The target was an N-acetyltransferase from Lactobacillaceae.

Target sequence: MSSFEGYHPLLTPIFRFDWLTQFKLKNVAELTKQDLAETADWVNATMQQTMGQTALTWGIERRQTHKLIGWGGFTHLDLNTRTSQLAIQGRRLTAAEQQEIIDRLVHFGQDELQLKTMTLNQSAHVEPAVLAAAGFTTQNNDWIWQQH

Starting minibinder sequence: MSRELFLRLFDEVYERYNLPGYVERLIEEDREDYEGYSEAELEAVRLFLAFRMFFKIFTAYSTRGYEAALRAARRYPPHVQRALEALLEEARRA

Backbone model:
């Protein structure tokens, strides 16, 4: 059961996750490194996927400075099979900061979305120790979290 | 209610109630943020702001129903609220 309208903001001690439409387009474009039109198209696509319940994508900002530093969430979300991929992209995150974001996403996927399986591609820029501590194990080219 | 039908109704209300004028007022209120923008960049901002409005109302309606969407609409100025209420009445009848 999900009410995607109510899935914001998500909070951690350092970060706030909120819909990308809540941030100024110029700030989102700094993350995408694309022009404003391309960035708007991308944001609209992530929000359409959220409306279709095939993704949940948030911008991630530091609470103290209100600086948008990245984005992340769930892609290829399938509520029928209770599976999803995780995505995270952020600038100059320490391992502790990565842990905070990953733990929040895993907690959300487990408790709010009732996911059985979450995957993260090994090409993602997340420290392996962070993923291992969050309960992921490796399989082929992916990190996999599975419900126990 | 399909997303495509709801978007069509939104587009009709958007024009009928001159919501492009509301979007222009939002841009004017924050003109320092848009200083130096080309017309193409401003058009990207207009589309972004329109979609933000659509997203807020559609997600409230599609996931929590008519009353939740009305609450979301009431956070807009009276003219915009009236437009969004008209949209929601159309959607409820469909």
């Amino acid at each position: 059961m999900s009410s995607f309208e109510g899935y914001h903001p998500l909070l951690t001690p350092i970060f706030r996750f909120d819909w990308l439409t809540q941030f100024k387009l110029k700030n989102v474009a700094e993350l995408t490194k694309q022009d404003l039109a391309e960035t708007a198209d991308w944001v609209n696509a992530t929000m359409q996927q959220t409306m279709g319940q095939t993704a949940l994508t948030w911008g991630i900002e530091r609470r103290q400075t209100h600086k948008l530093i990245g984005w992340g969430g769930f892609t290829h979300l399938d509520l029928n099979t209770r599976t999803s991929q995780l995505a995270i992209q952020g600038r100059r995150l320490t391992a502790a900061e990565q842990q905070e974001i990953i733990d929040r996403l895993v907690h959300f996927g487990q408790d709010e979305l009732q996911l059985k399986t979450m995957t993260l591609n090994q090409s993602a820029h997340v420290e392996p120790a962070v993923l291992a501590a969050a309960g992921f194990t490796t399989q082929n080219n992916d990190w996999i979290w599975q419900q126990h | 209610m399909s997303r495509e039908l709801f978007l069509r109704l939104f587009d009709e209300v958007y024009e009928r109630y001159n919501l492009p004028g509301y979007v222009e007022r939002l841009i004017e209120e924050d003109r320092e943020d848009y200083e130096g923008y080309s017309e193409a960049e401003l058009e990207a901002v207009r589309l972004f702001l329109a979609f933000r409005m659509f997203f807020k109302i559609f997600t409230a309606y599609s996931t929590r129903g008519y009353e939740a969407a009305l609450r979301a609409a009431r956070r807009y100025p009276p003219h915009v609220q009236r437009a969004l209420e008209a949209l929601l009445e159309e959607a409820r009848r469909a």

All structures and binding outcomes described here were predicted by computation, and none was measured in an assay.

## Variant 1: R3→E

With R3→E in the binder's first helix, predicted binding stayed level with the starting design. R3 had rested against target M51, whereas the glutamate only grazed it, and elsewhere binder D33 gained a contact with target K26. Tolerance of a charge reversal suggested that the arginine contributed little. The starting design remained the current lead.

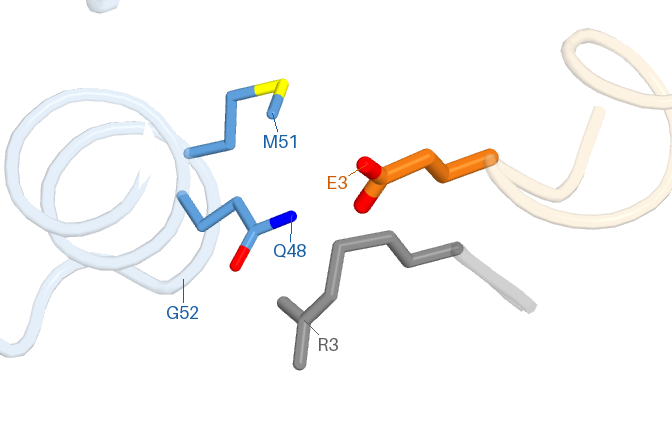
Close-up of R3→E, with the old side chain in gray, the new one in orange, and target Q48, M51 and G52 in blue. Only one of the repeated predictions is pictured each time, with dashes for its possible hydrogen bonds; only those that persist from model to model count as bonds in the text.

## Variant 2: F48→Y

F48→Y, in the binder's third helix, seemed to matter little for modelled binding. F48 had nestled against target T21, L25 and V43. Tyrosine kept L25 and V43, exchanged T21 for A40, and hydrogen-bonded to the target backbone at L20 and F23, while binder R3 picked up target Q48. The new bonds may only have repaid the cost of taking a hydroxyl out of water, and the substitution was not kept.

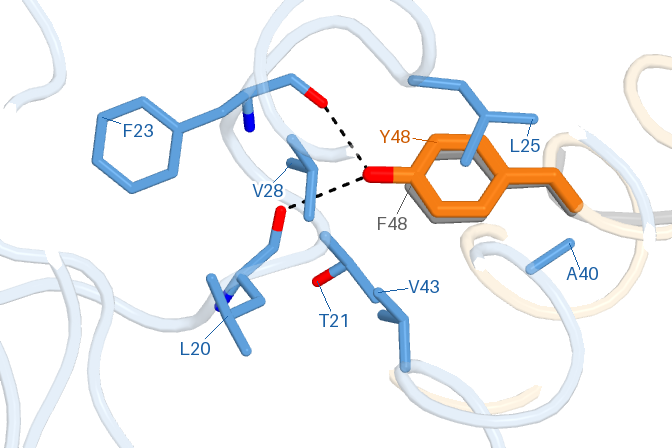
Binder F48→Y among target L20, T21, F23, L25, A40 and V43.

## Variant 3: F55→L

For binding to the target, F55→L was predicted to be harmful. F55, two turns farther along the third helix, had lain against target W19, M47 and M51. The leucine variant could not be placed reliably on the target, so its contacts were unknown. Leucine is hydrophobic too, but may have lacked the reach or broad face needed to cover this patch. F55 stayed.

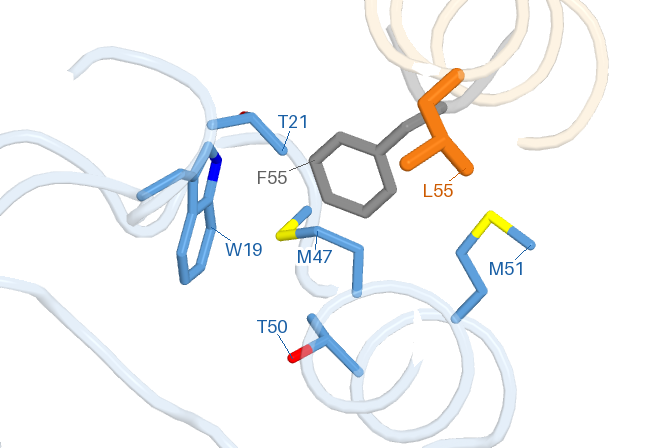
Binder F55→L shown with target W19, M47 and M51.

## Variant 4: T63→Q

The computed affinity of T63→Q showed no real departure from the current lead. T63, late in the third helix, had only brushed target S3, F4 and E5. The longer glutamine leaned on F4 and hydrogen-bonded to the backbone of F4 and E5, while binder R3 shifted from target M51 to Q48. Hydrogen bonds at an interface's edge compete with water, which may explain the lack of gain. Threonine was retained.

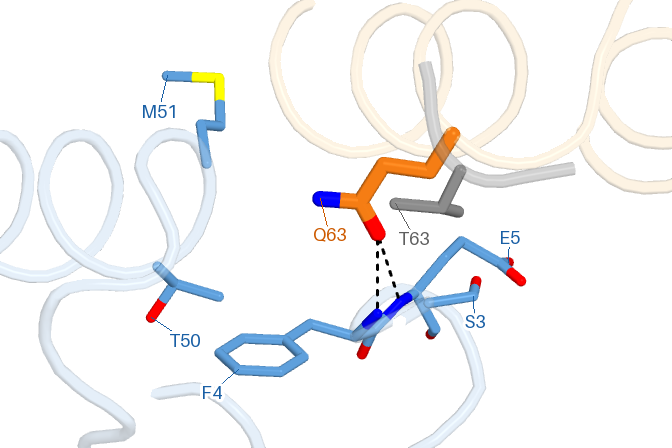
Binder T63→Q beside target S3, F4 and E5.

## Variant 5: F55→R

Placing F55→R on the binder left predicted binding flat against the current lead. Arginine held on to target M47 but gave up W19 and M51. Elsewhere, binder D30 formed a salt bridge with target K24, and binder D33 met target K26. Arginine's length and flat tip may have replaced the ring better than leucine did, or the added contacts may have offset a loss. The lead was unchanged.

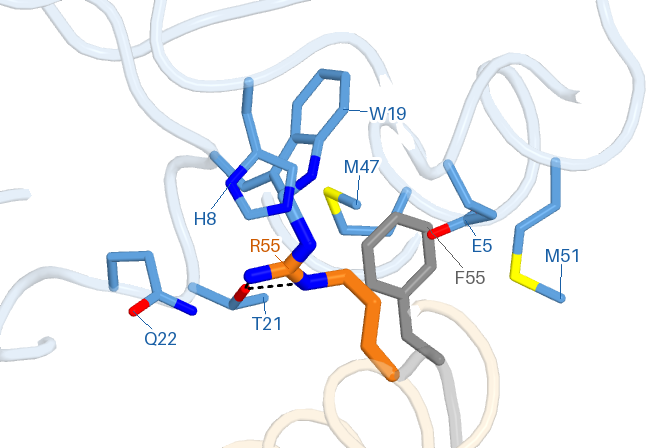
Binder F55→R with nearby target residues, including W19, M47 and M51.

## Variant 6: F48→L

F48→L appeared to hurt binding in the prediction and was set aside. No dependable bound arrangement emerged to show what became of the ring's contacts with target T21, L25 and V43. Since tyrosine had been tolerated, the result suggested that this site needed the shape of a ring more than hydrophobicity alone.

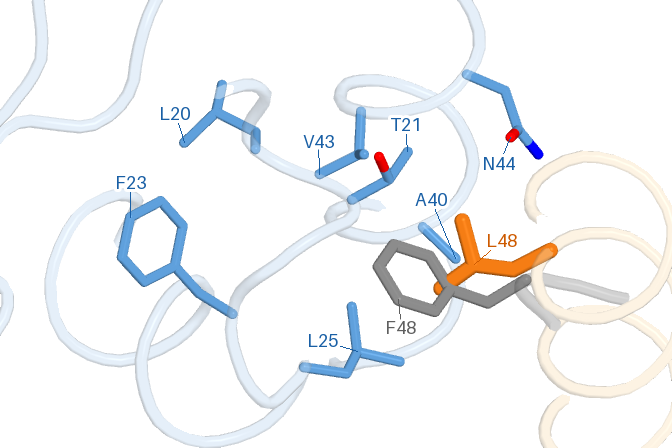
Binder F48→L shown with target T21, L25 and V43.

## Variant 7: F48→R

F48→R was computed to be detrimental to target binding, so F48 again stayed. Here too, the modelled complex was too uncertain for contacts to be read. A flexible, charged side chain plausibly fitted poorly where phenylalanine had met the nonpolar L25 and V43 of the target. Arginine's acceptability at binder position 55 did not extend to this site.

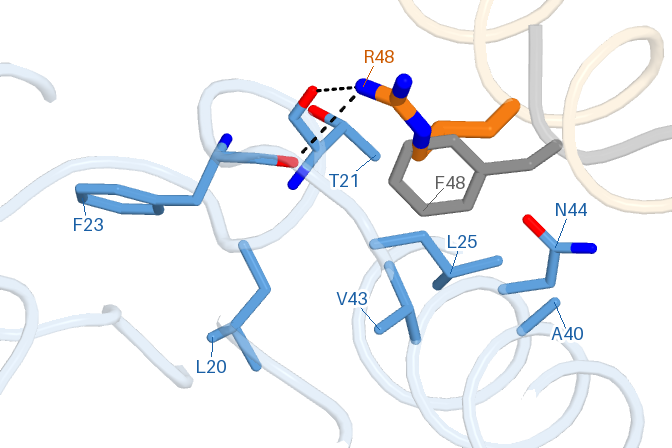
Binder F48→R with target T21, F23, L25, V43 and N44.

## Variant 8: R64→Y

Expected affinity for R64→Y was about that of the current lead. R64, in the binder's third helix, had made no lasting contact with the target, and tyrosine only skimmed target G6. With neither side chain really engaged, there was apparently little to gain or lose. The substitution was not carried forward.

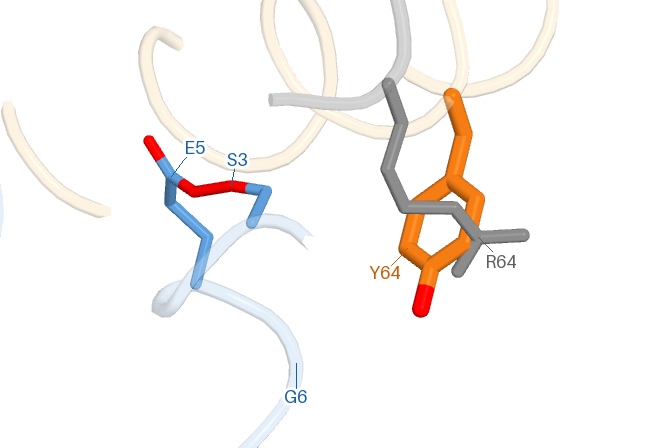
Binder R64→Y near target S3, E5 and G6.

## Variant 9: F48→H

With F48→H on the binder, predicted binding rose above that of the current lead. Histidine preserved the contacts with target T21 and L25, let go of V43, and hydrogen-bonded to the backbone of target F23. Binder D30 also gained a salt bridge to target K24.

A compact polar ring seemed to suit a site offering both nonpolar side chains and an available backbone. Tyrosine had also bonded to F23 without benefit, so the bond alone did not explain the gain, and histidine's smaller size may have helped. This variant became the current lead.

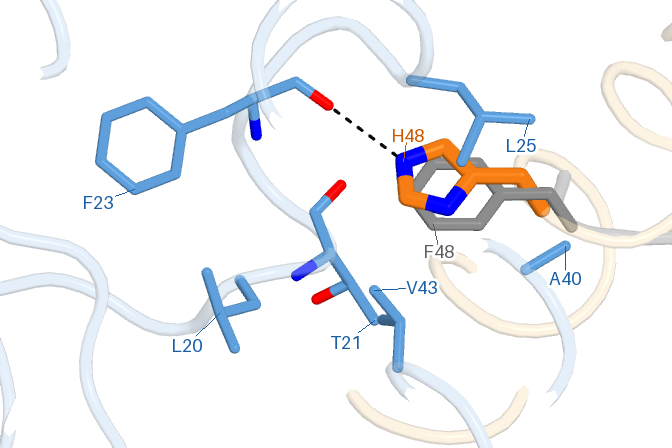
Binder F48→H among target T21, F23, L25 and V43.

## Variant 10: T59→H

Added to the new lead, T59→H seemed to make no difference to computed binding. T59, in the third helix, had touched target E5. Histidine kept that contact, reached target F4 and hydrogen-bonded to the E5 backbone. Binder F51 also gained target T21 and M47, and binder R64 gained target E5. These extra contacts brought no evident advantage, and T59 was kept.

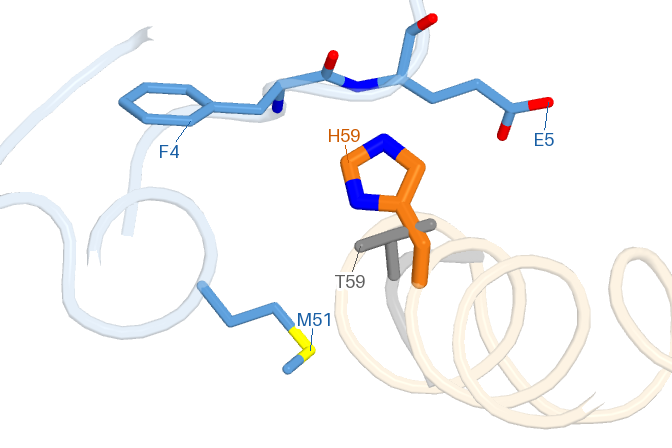
Binder T59→H beside target F4, E5 and M51.

## Variant 11: R52→I

For modelled binding to the target, R52→I was unfavorable. R52, one turn from H48 on the binder, had lain along target T21 and Q22 and hydrogen-bonded to the T21 backbone. Isoleucine, short and nonpolar, retained only the packing against T21.

Binder H48 changed partners too, losing target T21 and its bond to F23 while gaining A40, V43 and a hydrogen bond to N44. Arginine may therefore have both gripped the target and helped position its neighbor. It stayed in the lead.

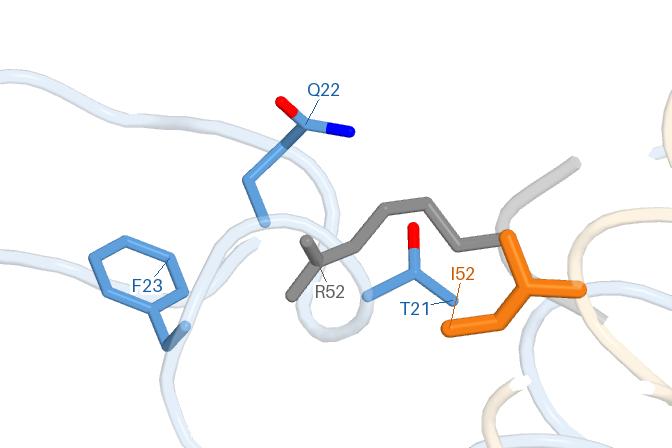
Binder R52→I facing target T21, Q22 and F23.

## Variant 12: R52→Y

Predicted affinity for R52→Y showed a steep decline from the current lead. Tyrosine still touched target T21 and Q22, but a hydrogen bond to Q22 replaced the one to the T21 backbone. Binder H48 gained target V43, and binder F51 gained target M47.

The contacts did not account for the size of the drop. Both replacements at position 52 removed a positive charge and a backbone bond, however, suggesting that one or both mattered. The variant was discarded.

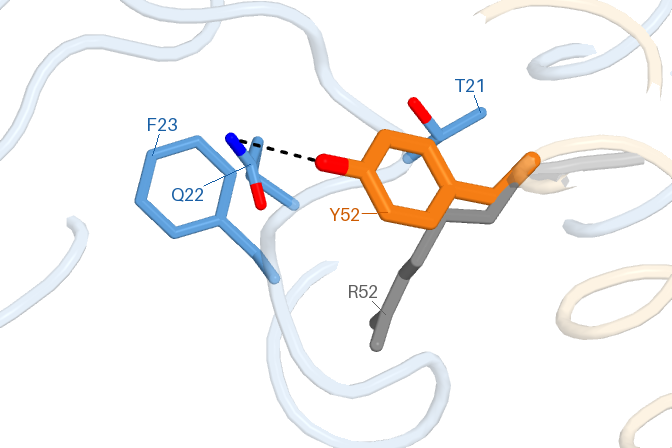
Binder R52→Y facing target T21, Q22 and F23.

## Variant 13: D30→E

After D30→E in the binder's second helix, modelled binding held steady relative to the current lead. Glutamate made the same salt bridge to target K24 as aspartate had. The flexible lysine, situated in a loop, could probably accommodate either length of acid. D30 was retained.

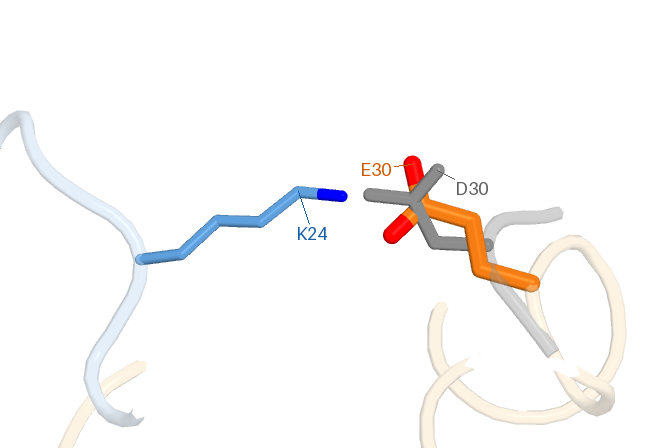
Binder D30→E opposite target K24.

## Variant 14: F55→W

F55→W appeared to help predicted binding greatly. In the current lead, F55 had rested on target M47 and M51. Tryptophan kept both, extended to target Q48 and hydrogen-bonded to target N44. Binder T59 gained a contact with target M51 as binder R3 lost its own.

The indole probably covered this methionine-rich stretch of helix more fully, and its ring NH supplied a donor that phenylalanine lacks. That reading also fitted the decline with short leucine and the tolerance of long arginine. The design carrying F48→H/F55→W became the current lead.

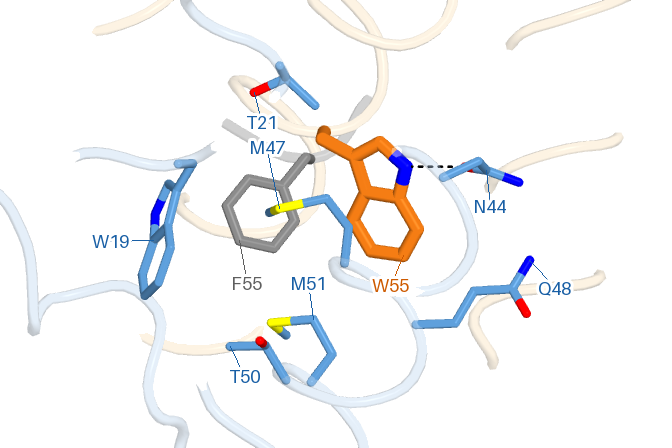
Binder F55→W against target N44, M47, Q48 and M51.

## Variant 15: H48→S

H48→S was predicted to be severely harmful to target binding. In the current lead, H48 had touched target T21, L25 and V43 and bonded to the F23 backbone. Serine reached only L25. Being small and polar was apparently not enough, in keeping with the losses for the other side chains without a ring tried here. H48 stayed.

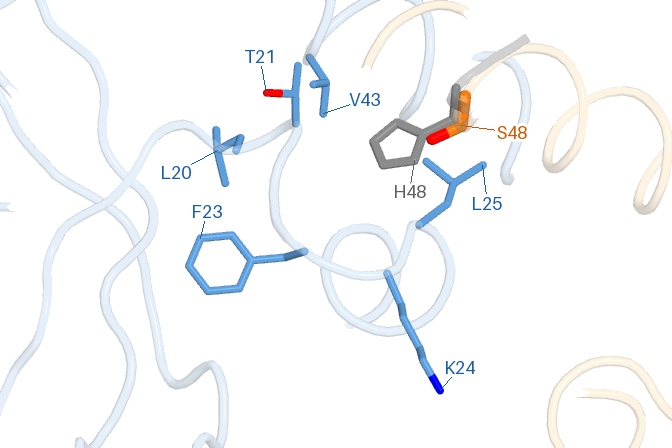
Binder H48→S among target T21, F23, L25 and V43.

## Variant 16: F51→N

Computed affinity for F51→N was an improvement over the current lead, and the substitution was kept. F51, in the third helix, had leaned on target N44, whereas asparagine scarcely reached it, and binder T63 lost its contact with target S3. The contacts did not explain the gain. One untested possibility was that removing a bulky ring between binder H48 and W55 let them settle more comfortably.

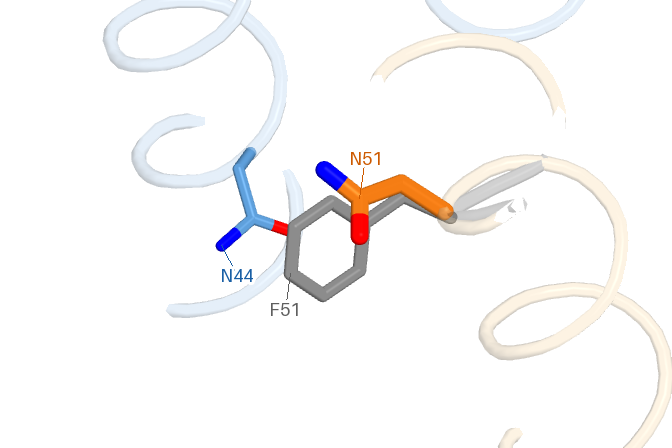
Binder F51→N near target N44.

## The resulting design and the target's preferences

The best design overall carried F48→H/F51→N/F55→W. It was predicted to bind far better than the starting design, and its interface was modelled with confidence.

Final sequence: MSRELFLRLFDEVYERYNLPGYVERLIEEDREDYEGYSEAELEAVRLHLANRMFWKIFTAYSTRGYEAALRAARRYPPHVQRALEALLEEARRA

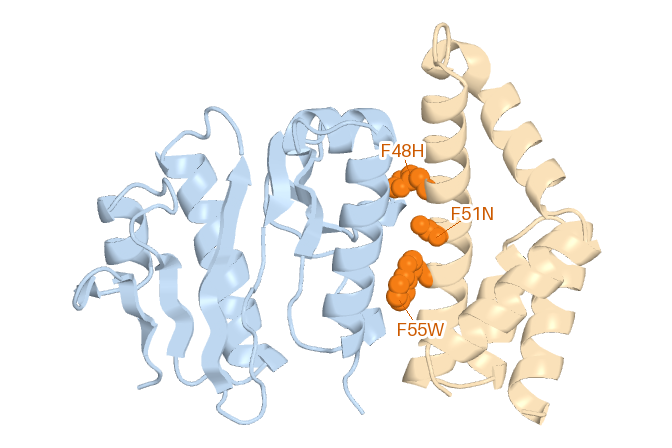
The whole final complex, with the target in pale blue, the binder in pale orange, and the side chains of F48→H/F51→N/F55→W as orange spheres.

The predictions favored an interface carried by positions 48, 52 and 55 of the binder's third helix. Position 48 called for a ring, best of all histidine, which fitted against target T21, L25 and V43 and bonded to the F23 backbone. Position 52 did best with arginine, which in the final design bonded to the target backbone at T21 and F23. Position 55 favored tryptophan, spanning target M47, Q48 and M51 and bonding to N44. With those in place, asparagine was preferred to phenylalanine at binder position 51.

Around this core, binder Y37, E41 and A44 touched target L36, and binder D33 paired with target K24 and K26, though none of these positions was varied. The substitutions tried at binder positions 3, 30, 59, 63 and 64 made little predicted difference, even when they added hydrogen bonds. The predictions argued against leucine, arginine or serine at position 48, isoleucine or tyrosine at 52, and leucine at 55.